# Design review: a minibinder against a bacterial YCII-related domain-containing protein

The starting design is a 90-residue helical minibinder that lays its second and third helices against a bacterial YCII-related domain-containing protein.

Target sequence: MFFVTLKYSEQRDKAGQFMDGHKEWLKRGFDDGVFLMAGSLQPDLGGGIMAHNTALAELQKRMNEDPFVANNVVAADILEIAPAKMDARLAFLSEDGA

Starting design: SESLDDQAREMARKLAELEELERSTDDPEMKEAIRFGRSYMSSQFESIIRRLRAFRRAGGDDEEEEERLRRSFRNLRRQLRRFFRVLRNQ

In silico complex, binder last:
């Protein structure tokens, strides 16, 4: 399981130019069953994404396709979390290996 | 590689298998785990089916969308396989 931070860079004012492409990219991540949640890093620090059902190398490639990342609107950092304990309602996030 | 229709039928069968497992499970915590996992994967399947229908209405010749659909089915299959494995190990 992964948590991705999309922190604003010095070129965040360009976000409007790439917003439609970013939304389409985000939709593809949900459509592919990789993204679980996307939201705002508070207070106004950028975006956050929770991802699963993918490998780190594949996720990095996916993040590089985000127009916000590609045009330095945000910088992506990927944190890998190996779930140890979780609510029963989230049992489908459990990792058994490949 | 299987047709997109064959993949859709396989996923529908696996989801029906989860539905039966949920119904036949008496432990409340296990039943809840199955219900939420099934609900999530059913939502993913329904999304793929809507995209498949739109792909066909558009002529069925968009190679990038076809590959995305195949990837979505592959990811759903992988996730179902892991989930059944997790449930067996409980």
């Amino acid at each position: 399981m992964f948590f991705v931070t999309l922190k604003y860079s010095e070129q965040r004012d360009k976000a409007g130019q790439f917003m439609d492409g970013h939304k389409e990219w985000l939709k593809r991540g949900f459509d592919d069953g990789v993204f679980l949640m996307a939201g705002s890093l508070q207070p106004d620090l950028g975006g956050g994404i929770m991802a699963h059902n993918t490998a780190l190398a594949e996720l990095q490639k996916r993040m590089n396709e985000d127009p916000f990342v590609a045009n330095n609107v945000v910088a992506a950092d990927i944190l890998e979390i190996a779930p140890a304990k979780m609510d029963a309602r989230l049992a489908f996030l459990s990792e058994d290996g490949a | 590689s299987e047709s997109l229709d064959d993949q859709a039928r396989e996923m529908a069968r696996k989801l029906a298998e989860l539905e039966e497992l949920e119904r036949s499970t008496d432990d409340p915590e296990m039943k809840e785990a199955i219900r939420f996992g099934r609900s999530y994967m059913s939502s993913q399947f329904e999304s793929i089916i809507r995209r498949l229908r739109a792909f066909r209405r558009a002529g069925g010749d968009d190679e990038e969308e076809e590959e995305r659909l195949r990837r979505s089915f592959r990811n759903l299959r992988r996730q179902l396989r892991r989930f059944f494995r997790v449930l067996r190990n409980q």

Binder R51, R71, S72 and N75 gather around the target's acidic D31 and D32. Binder Y40, Q79 and F83 cover a less polar patch formed by target L36, H52 and F92, while the end of helix 3 follows the target's C-terminal loop. All structures and binding outcomes here are predicted, not measured.

## Q79F

Binder Q79, on helix 3, rests against target H52 and hydrogen-bonds to it. With Q79F, predicted affinity increases over the start, and this design becomes the baseline.

The phenylalanine gives up the hydrogen bond but touches both target H52 and F92. Burying a ring between them probably outweighs that loss and the loss of contacts from binder E32 and F83 to target R89 and A91.

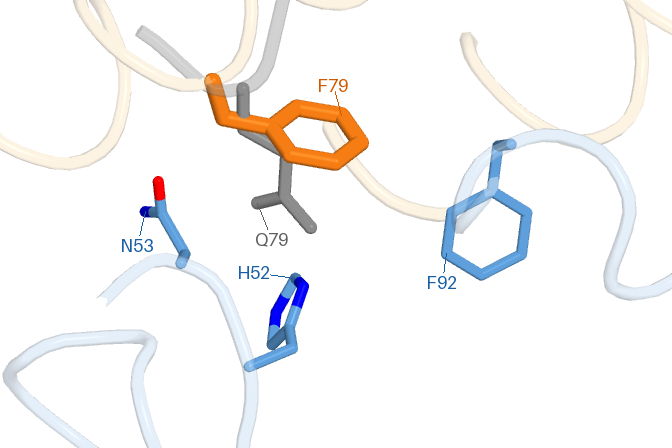
Q79F beside target H52, N53 and F92, with the old side chain gray, the new one orange and target residues blue. Here and below, any dashes link polar atoms that lie close in one sampled model; a bond that most other predictions lack is treated as absent in the text.

## F36Y/Y40F

On helix 2, binder F36 lies against target R89, while binder Y40 contacts target L36, H52 and F92 and hydrogen-bonds to H52. F36Y/Y40F is predicted to destabilize the complex, so the baseline stands.

Y36 adds contact with target F92, but F40 loses H52 altogether. The missing hydroxyl at position 40 is a plausible cause, though neither mutation is tested alone.

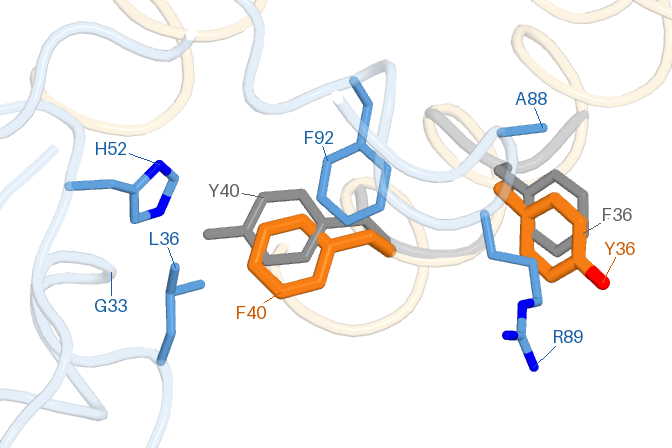
Y40F and F36Y with target L36, H52, R89 and F92.

## F79E

Binder F79 sits against target H52 and F92. For F79E, computed binding is far weaker than the baseline's, and phenylalanine stays.

The binder can no longer be placed reliably. A carboxylate is probably costly to bury on this partly hydrophobic patch.

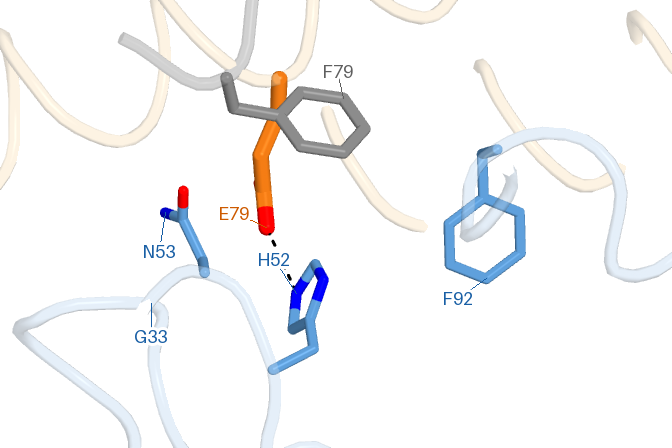
F79E with target G33, H52, N53 and F92.

## R68Q/N75H

On helix 3, binder R68 leans on target R28. Binder N75 hydrogen-bonds to the backbone of target D32 and, through its own backbone, to target N53. Once R68Q/N75H is in the sequence, expected affinity is far lower, and both mutations are dropped.

The modelled arrangement is too uncertain to interpret. Histidine may fit poorly where asparagine meets the target backbone, but losing the arginine could also matter.

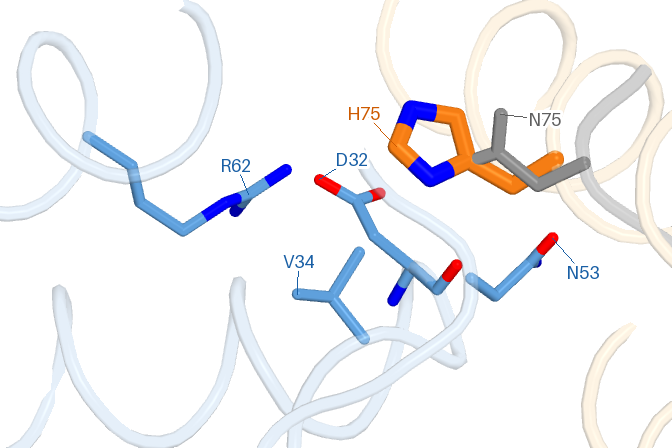
N75H with target D32, V34, N53 and R62.

## S47N/R82K

Binder S47, on helix 2, only grazes target D31, and binder R82, on helix 3, lies against target E95 in the baseline. S47N/R82K makes a better predicted binder, and both mutations join Q79F in the baseline.

N47 hydrogen-bonds to D31, K82 forms a salt bridge with E95, and binder F79 now also reaches target N53. Either new pairing with an acidic side chain could explain the gain.

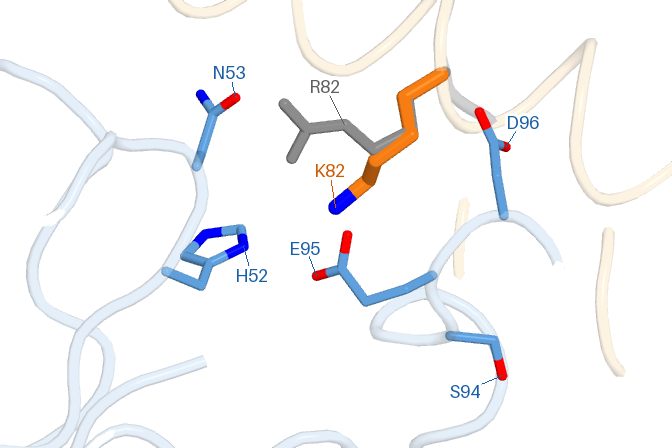
R82K with target N53, S94, E95 and D96.

## F36H/S72Y

Binder F36 contacts target R89, and binder S72, on helix 3, hydrogen-bonds to target D32 and the backbone of D31. With F36H/S72Y, predicted affinity falls far below the baseline, which is retained.

H36 keeps R89 and adds target F92. Y72 lies against both aspartates without hydrogen bonds, and binder N47 and R51 lose theirs to D31. This suggests that tyrosine crowds the polar network, although H36 may contribute.

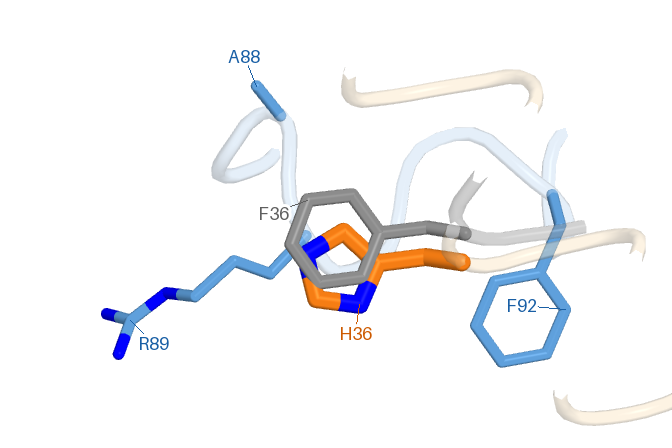
F36H with target A88, R89 and F92.

## N47S/F79Q

Binder N47 hydrogen-bonds to target D31, and binder F79 touches target H52, N53 and F92. The double reversion N47S/F79Q greatly destabilizes the modelled complex and is not kept.

S47 scarcely reaches D31. Q79 still touches H52 and N53 and hydrogen-bonds to the backbone of target G33, but misses F92. That new bond apparently cannot replace the lost contacts.

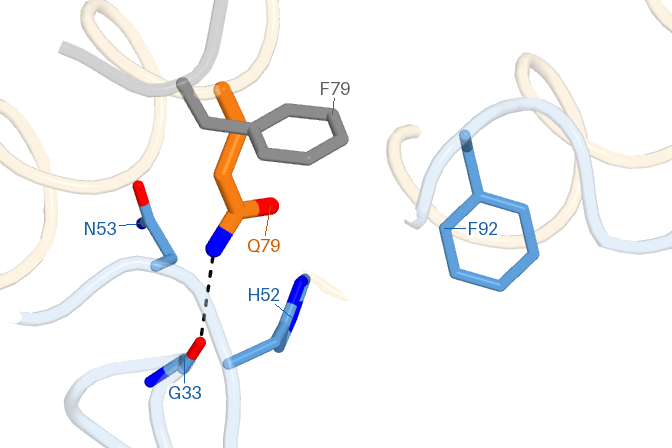
F79Q with target G33, H52, N53 and F92.

## N89R

Binder N89, at the end of helix 3, has no consistent contact with the target. Computed binding for N89R is essentially unaltered, so the baseline keeps asparagine.

The arginine reaches target D96, but a contact at this presumably exposed edge seems to add little.

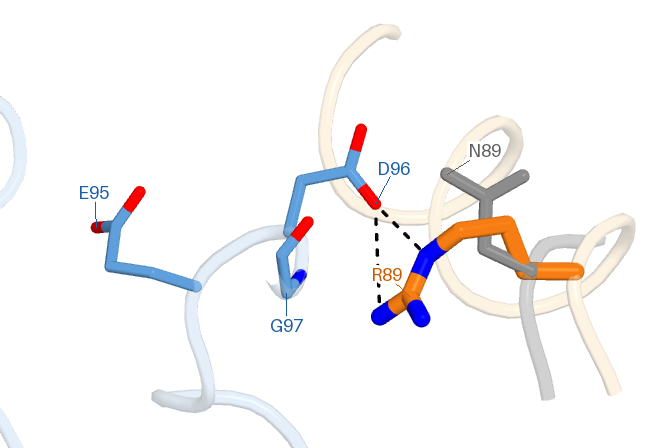
N89R with target E95, D96 and G97.

## E65A/R71I

On helix 3, binder E65 makes no lasting target contact, while binder R71 forms a salt bridge with target D32. With E65A/R71I in place, expected affinity is higher, and both mutations enter the baseline.

A65 still has no steady partner, and I71 rests against D32. Binder R68 takes over the salt bridge to D32, despite lying near the positive charges of target R28 and R62. Removing its charged neighbours may free R68 to do so, but neither mutation can be credited alone.

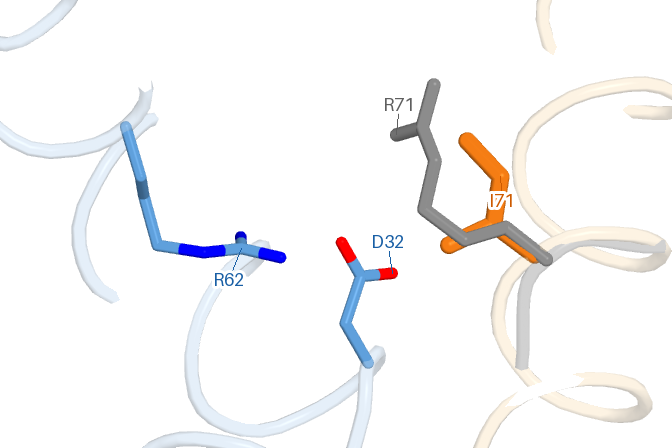
R71I with target D32 and R62.

## D61I/N89R

Neither binder D61, in a loop, nor binder N89 holds a contact with the target. Relative to the baseline, D61I/N89R gives a roughly equivalent predicted binder and is not adopted.

I61 also finds no partner, while binder R89 forms a salt bridge with target D96. Solvent exposure may limit the value of that bridge.

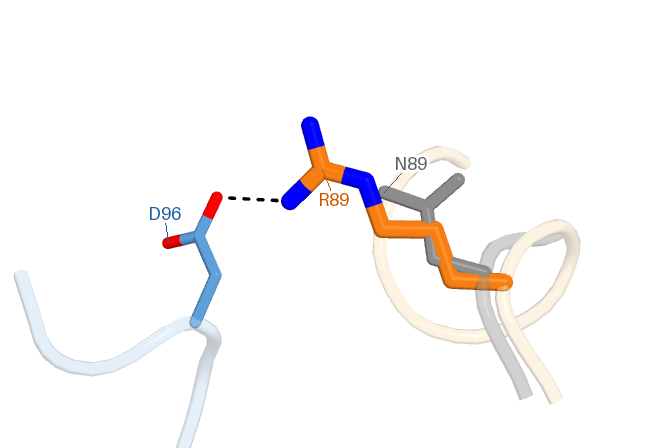
N89R with target D96.

## Q44S/R78S

Binder Q44, on helix 2, brushes target F30 and G33. Binder R78, on helix 3, hydrogen-bonds to the backbone of target N53 and forms a salt bridge with target E58. Q44S/R78S sharply decreases predicted affinity, and the baseline stands.

S44 loses steady contact and S78 only skims N53. Serine is probably too short at these positions, with the loss of R78's interactions the likelier cost.

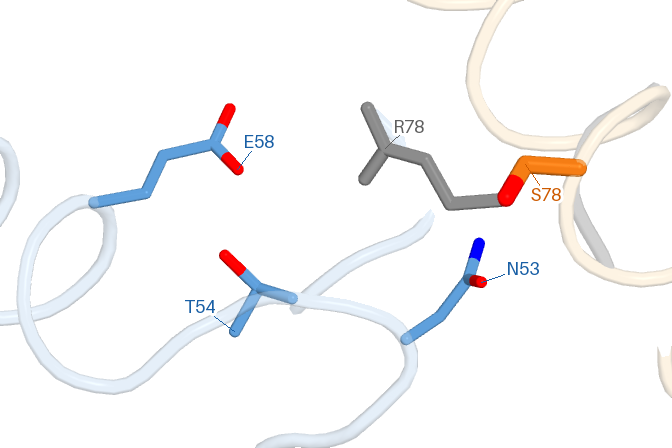
R78S with target N53, T54 and E58.

## Y40F/F79I

Binder Y40 and F79 both contact target H52 and F92, with Y40 hydrogen-bonding to H52. Y40F/F79I is predicted to destabilize the complex severely and is set aside.

F40 retains the tyrosine's packing but lacks its hydrogen bond. I79 touches target H52 and N53 but misses F92. Hydrophobicity alone appears insufficient here, though the two effects are not separated.

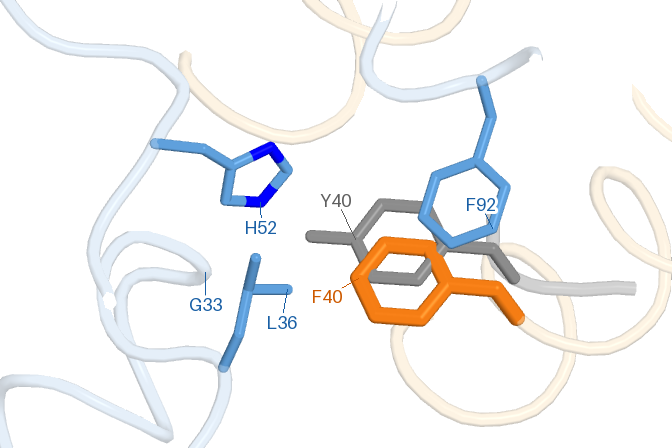
Y40F with target G33, L36, H52 and F92.

## R68Y/F79G

Binder R68 lies against target R28 and pairs with target D32, while binder F79 covers target H52, N53 and F92. Computed binding for R68Y/F79G is far weaker, leaving the baseline in place.

Y68 hydrogen-bonds to R28 but gives up the salt bridge, and binder I71 loses D32. G79 keeps only a faint contact with N53. Losing the ring probably accounts for much of the drop, with the changes around D32 possibly adding to it.

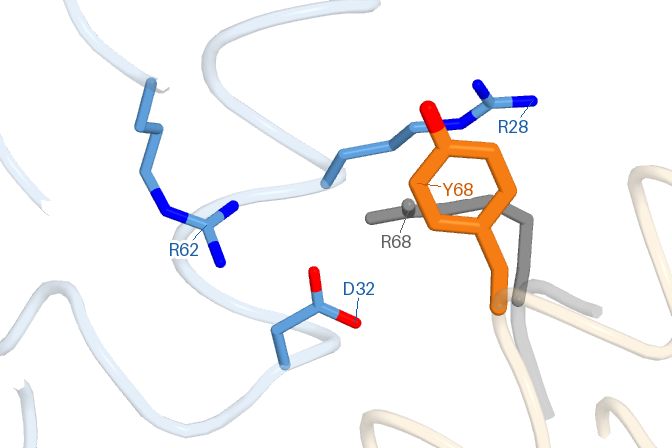
R68Y with target R28, D32 and R62.

## Y40V/N47Y

Binder Y40 spans target L36, H52 and F92, and binder N47 hydrogen-bonds to target D31. Once Y40V/N47Y is introduced, expected affinity is far lower, and neither mutation is kept.

No dependable binding mode emerges, so contacts cannot explain the result. Valine may underfill the aromatic patch, and tyrosine may be too bulky beside D31.

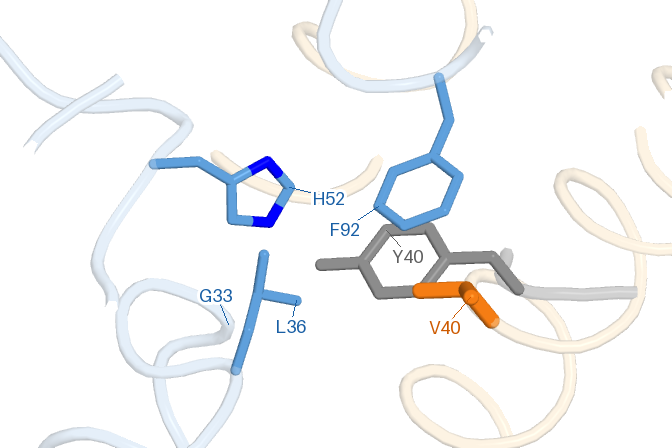
Y40V with target G33, L36, H52 and F92.

## F36K/K82L

Binder F36 rests on target R89, and binder K82 pairs with target E95. F36K/K82L makes a much poorer predicted binder than the baseline and is discarded.

K36 touches target F92 instead of R89, perhaps repelled by the arginine. L82 has no steady contact, and binder R85 loses its salt bridge to target D96. Weaker charge pairing along the target's C-terminal loop probably contributes.

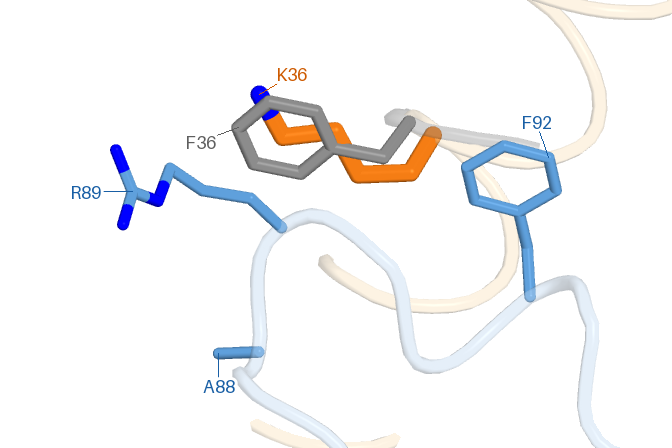
F36K with target A88, R89 and F92.

## N89R on the E65A/R71I baseline

Binder N89 still lacks a consistent target contact. With N89R as the only mutation, predicted affinity roughly matches the baseline, which stays as it is.

The arginine only brushes target D96, G97 and A98. Its varying contacts across designs suggest a mobile edge with little influence on binding.

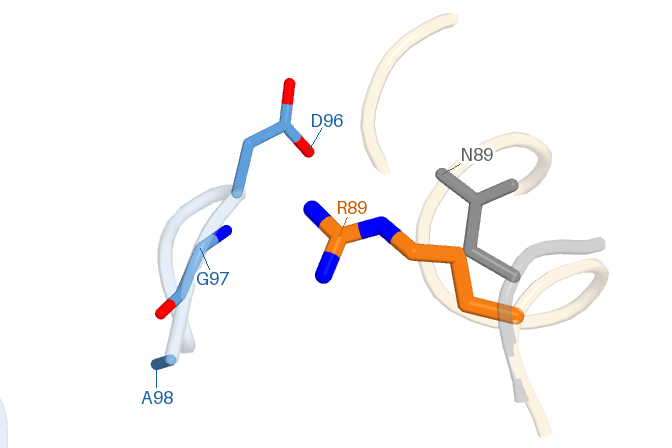
N89R with target D96, G97 and A98.

## G37A/F79A

Binder G37, on helix 2, lightly touches target F92, and binder F79 contacts target H52, N53 and F92. G37A/F79A destabilizes the modelled complex and is not carried forward.

A37 gains no firmer hold on F92, and A79 hardly reaches N53. Binder F83 picks up target A91, which apparently does not compensate for the missing ring.

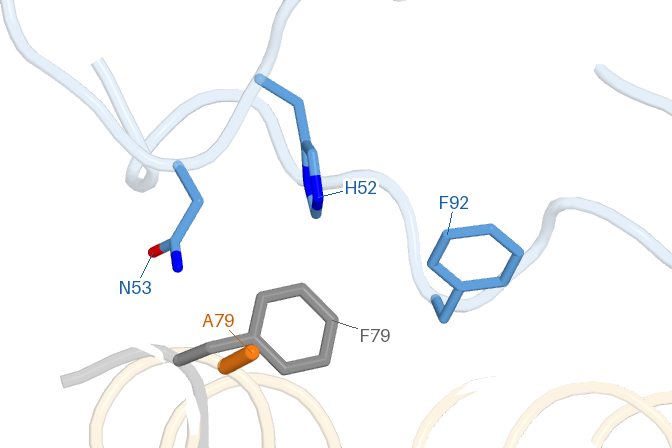
F79A with target H52, N53 and F92.

## S47N/E65A/R71I/Q79F/R82K

The best design overall carries S47N/E65A/R71I/Q79F/R82K. It is predicted to bind far better than the start, with a confidently modelled interface.

Final design: SESLDDQAREMARKLAELEELERSTDDPEMKEAIRFGRSYMSSQFENIIRRLRAFRRAGGDDEEAEERLRISFRNLRRFLRKFFRVLRNQ

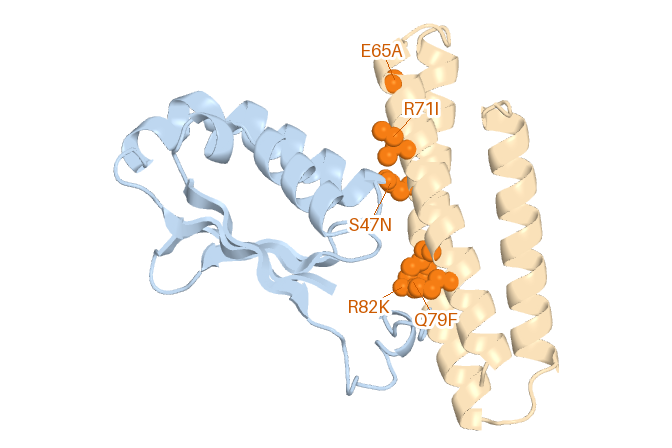
The whole final complex, with the target pale blue, the binder pale orange and side chains that differ from the start as orange spheres.

## What this target wants from a binder

The predictions favor an aromatic center over target L36, H52 and F92. Phenylalanine at binder position 79 has the clearest support: it improves predicted binding on its own, and every design that replaces it fares worse. Tyrosine at binder position 40 supplies both a ring and a hydrogen bond to H52, and binder F36 covers target R89, though the evidence for both comes from paired mutations.

Around target D31 and D32, the favored binder has compact hydrogen-bonding residues at 47, 72 and 75 and arginines at 51 and 68, together with A65 and I71. Positive side chains at binder 78, 82 and 85 pair with target E58, E95 and D96, respectively.

The predictions argue against charged, polar or smaller residues at binder 79. Less directly, they disfavor bulky rings at 47, 72 and 75, loss of the hydroxyl at 40, and loss of charge at 78 or 82. The mutations tried at binder 61 and 89 offer no clear predicted gain.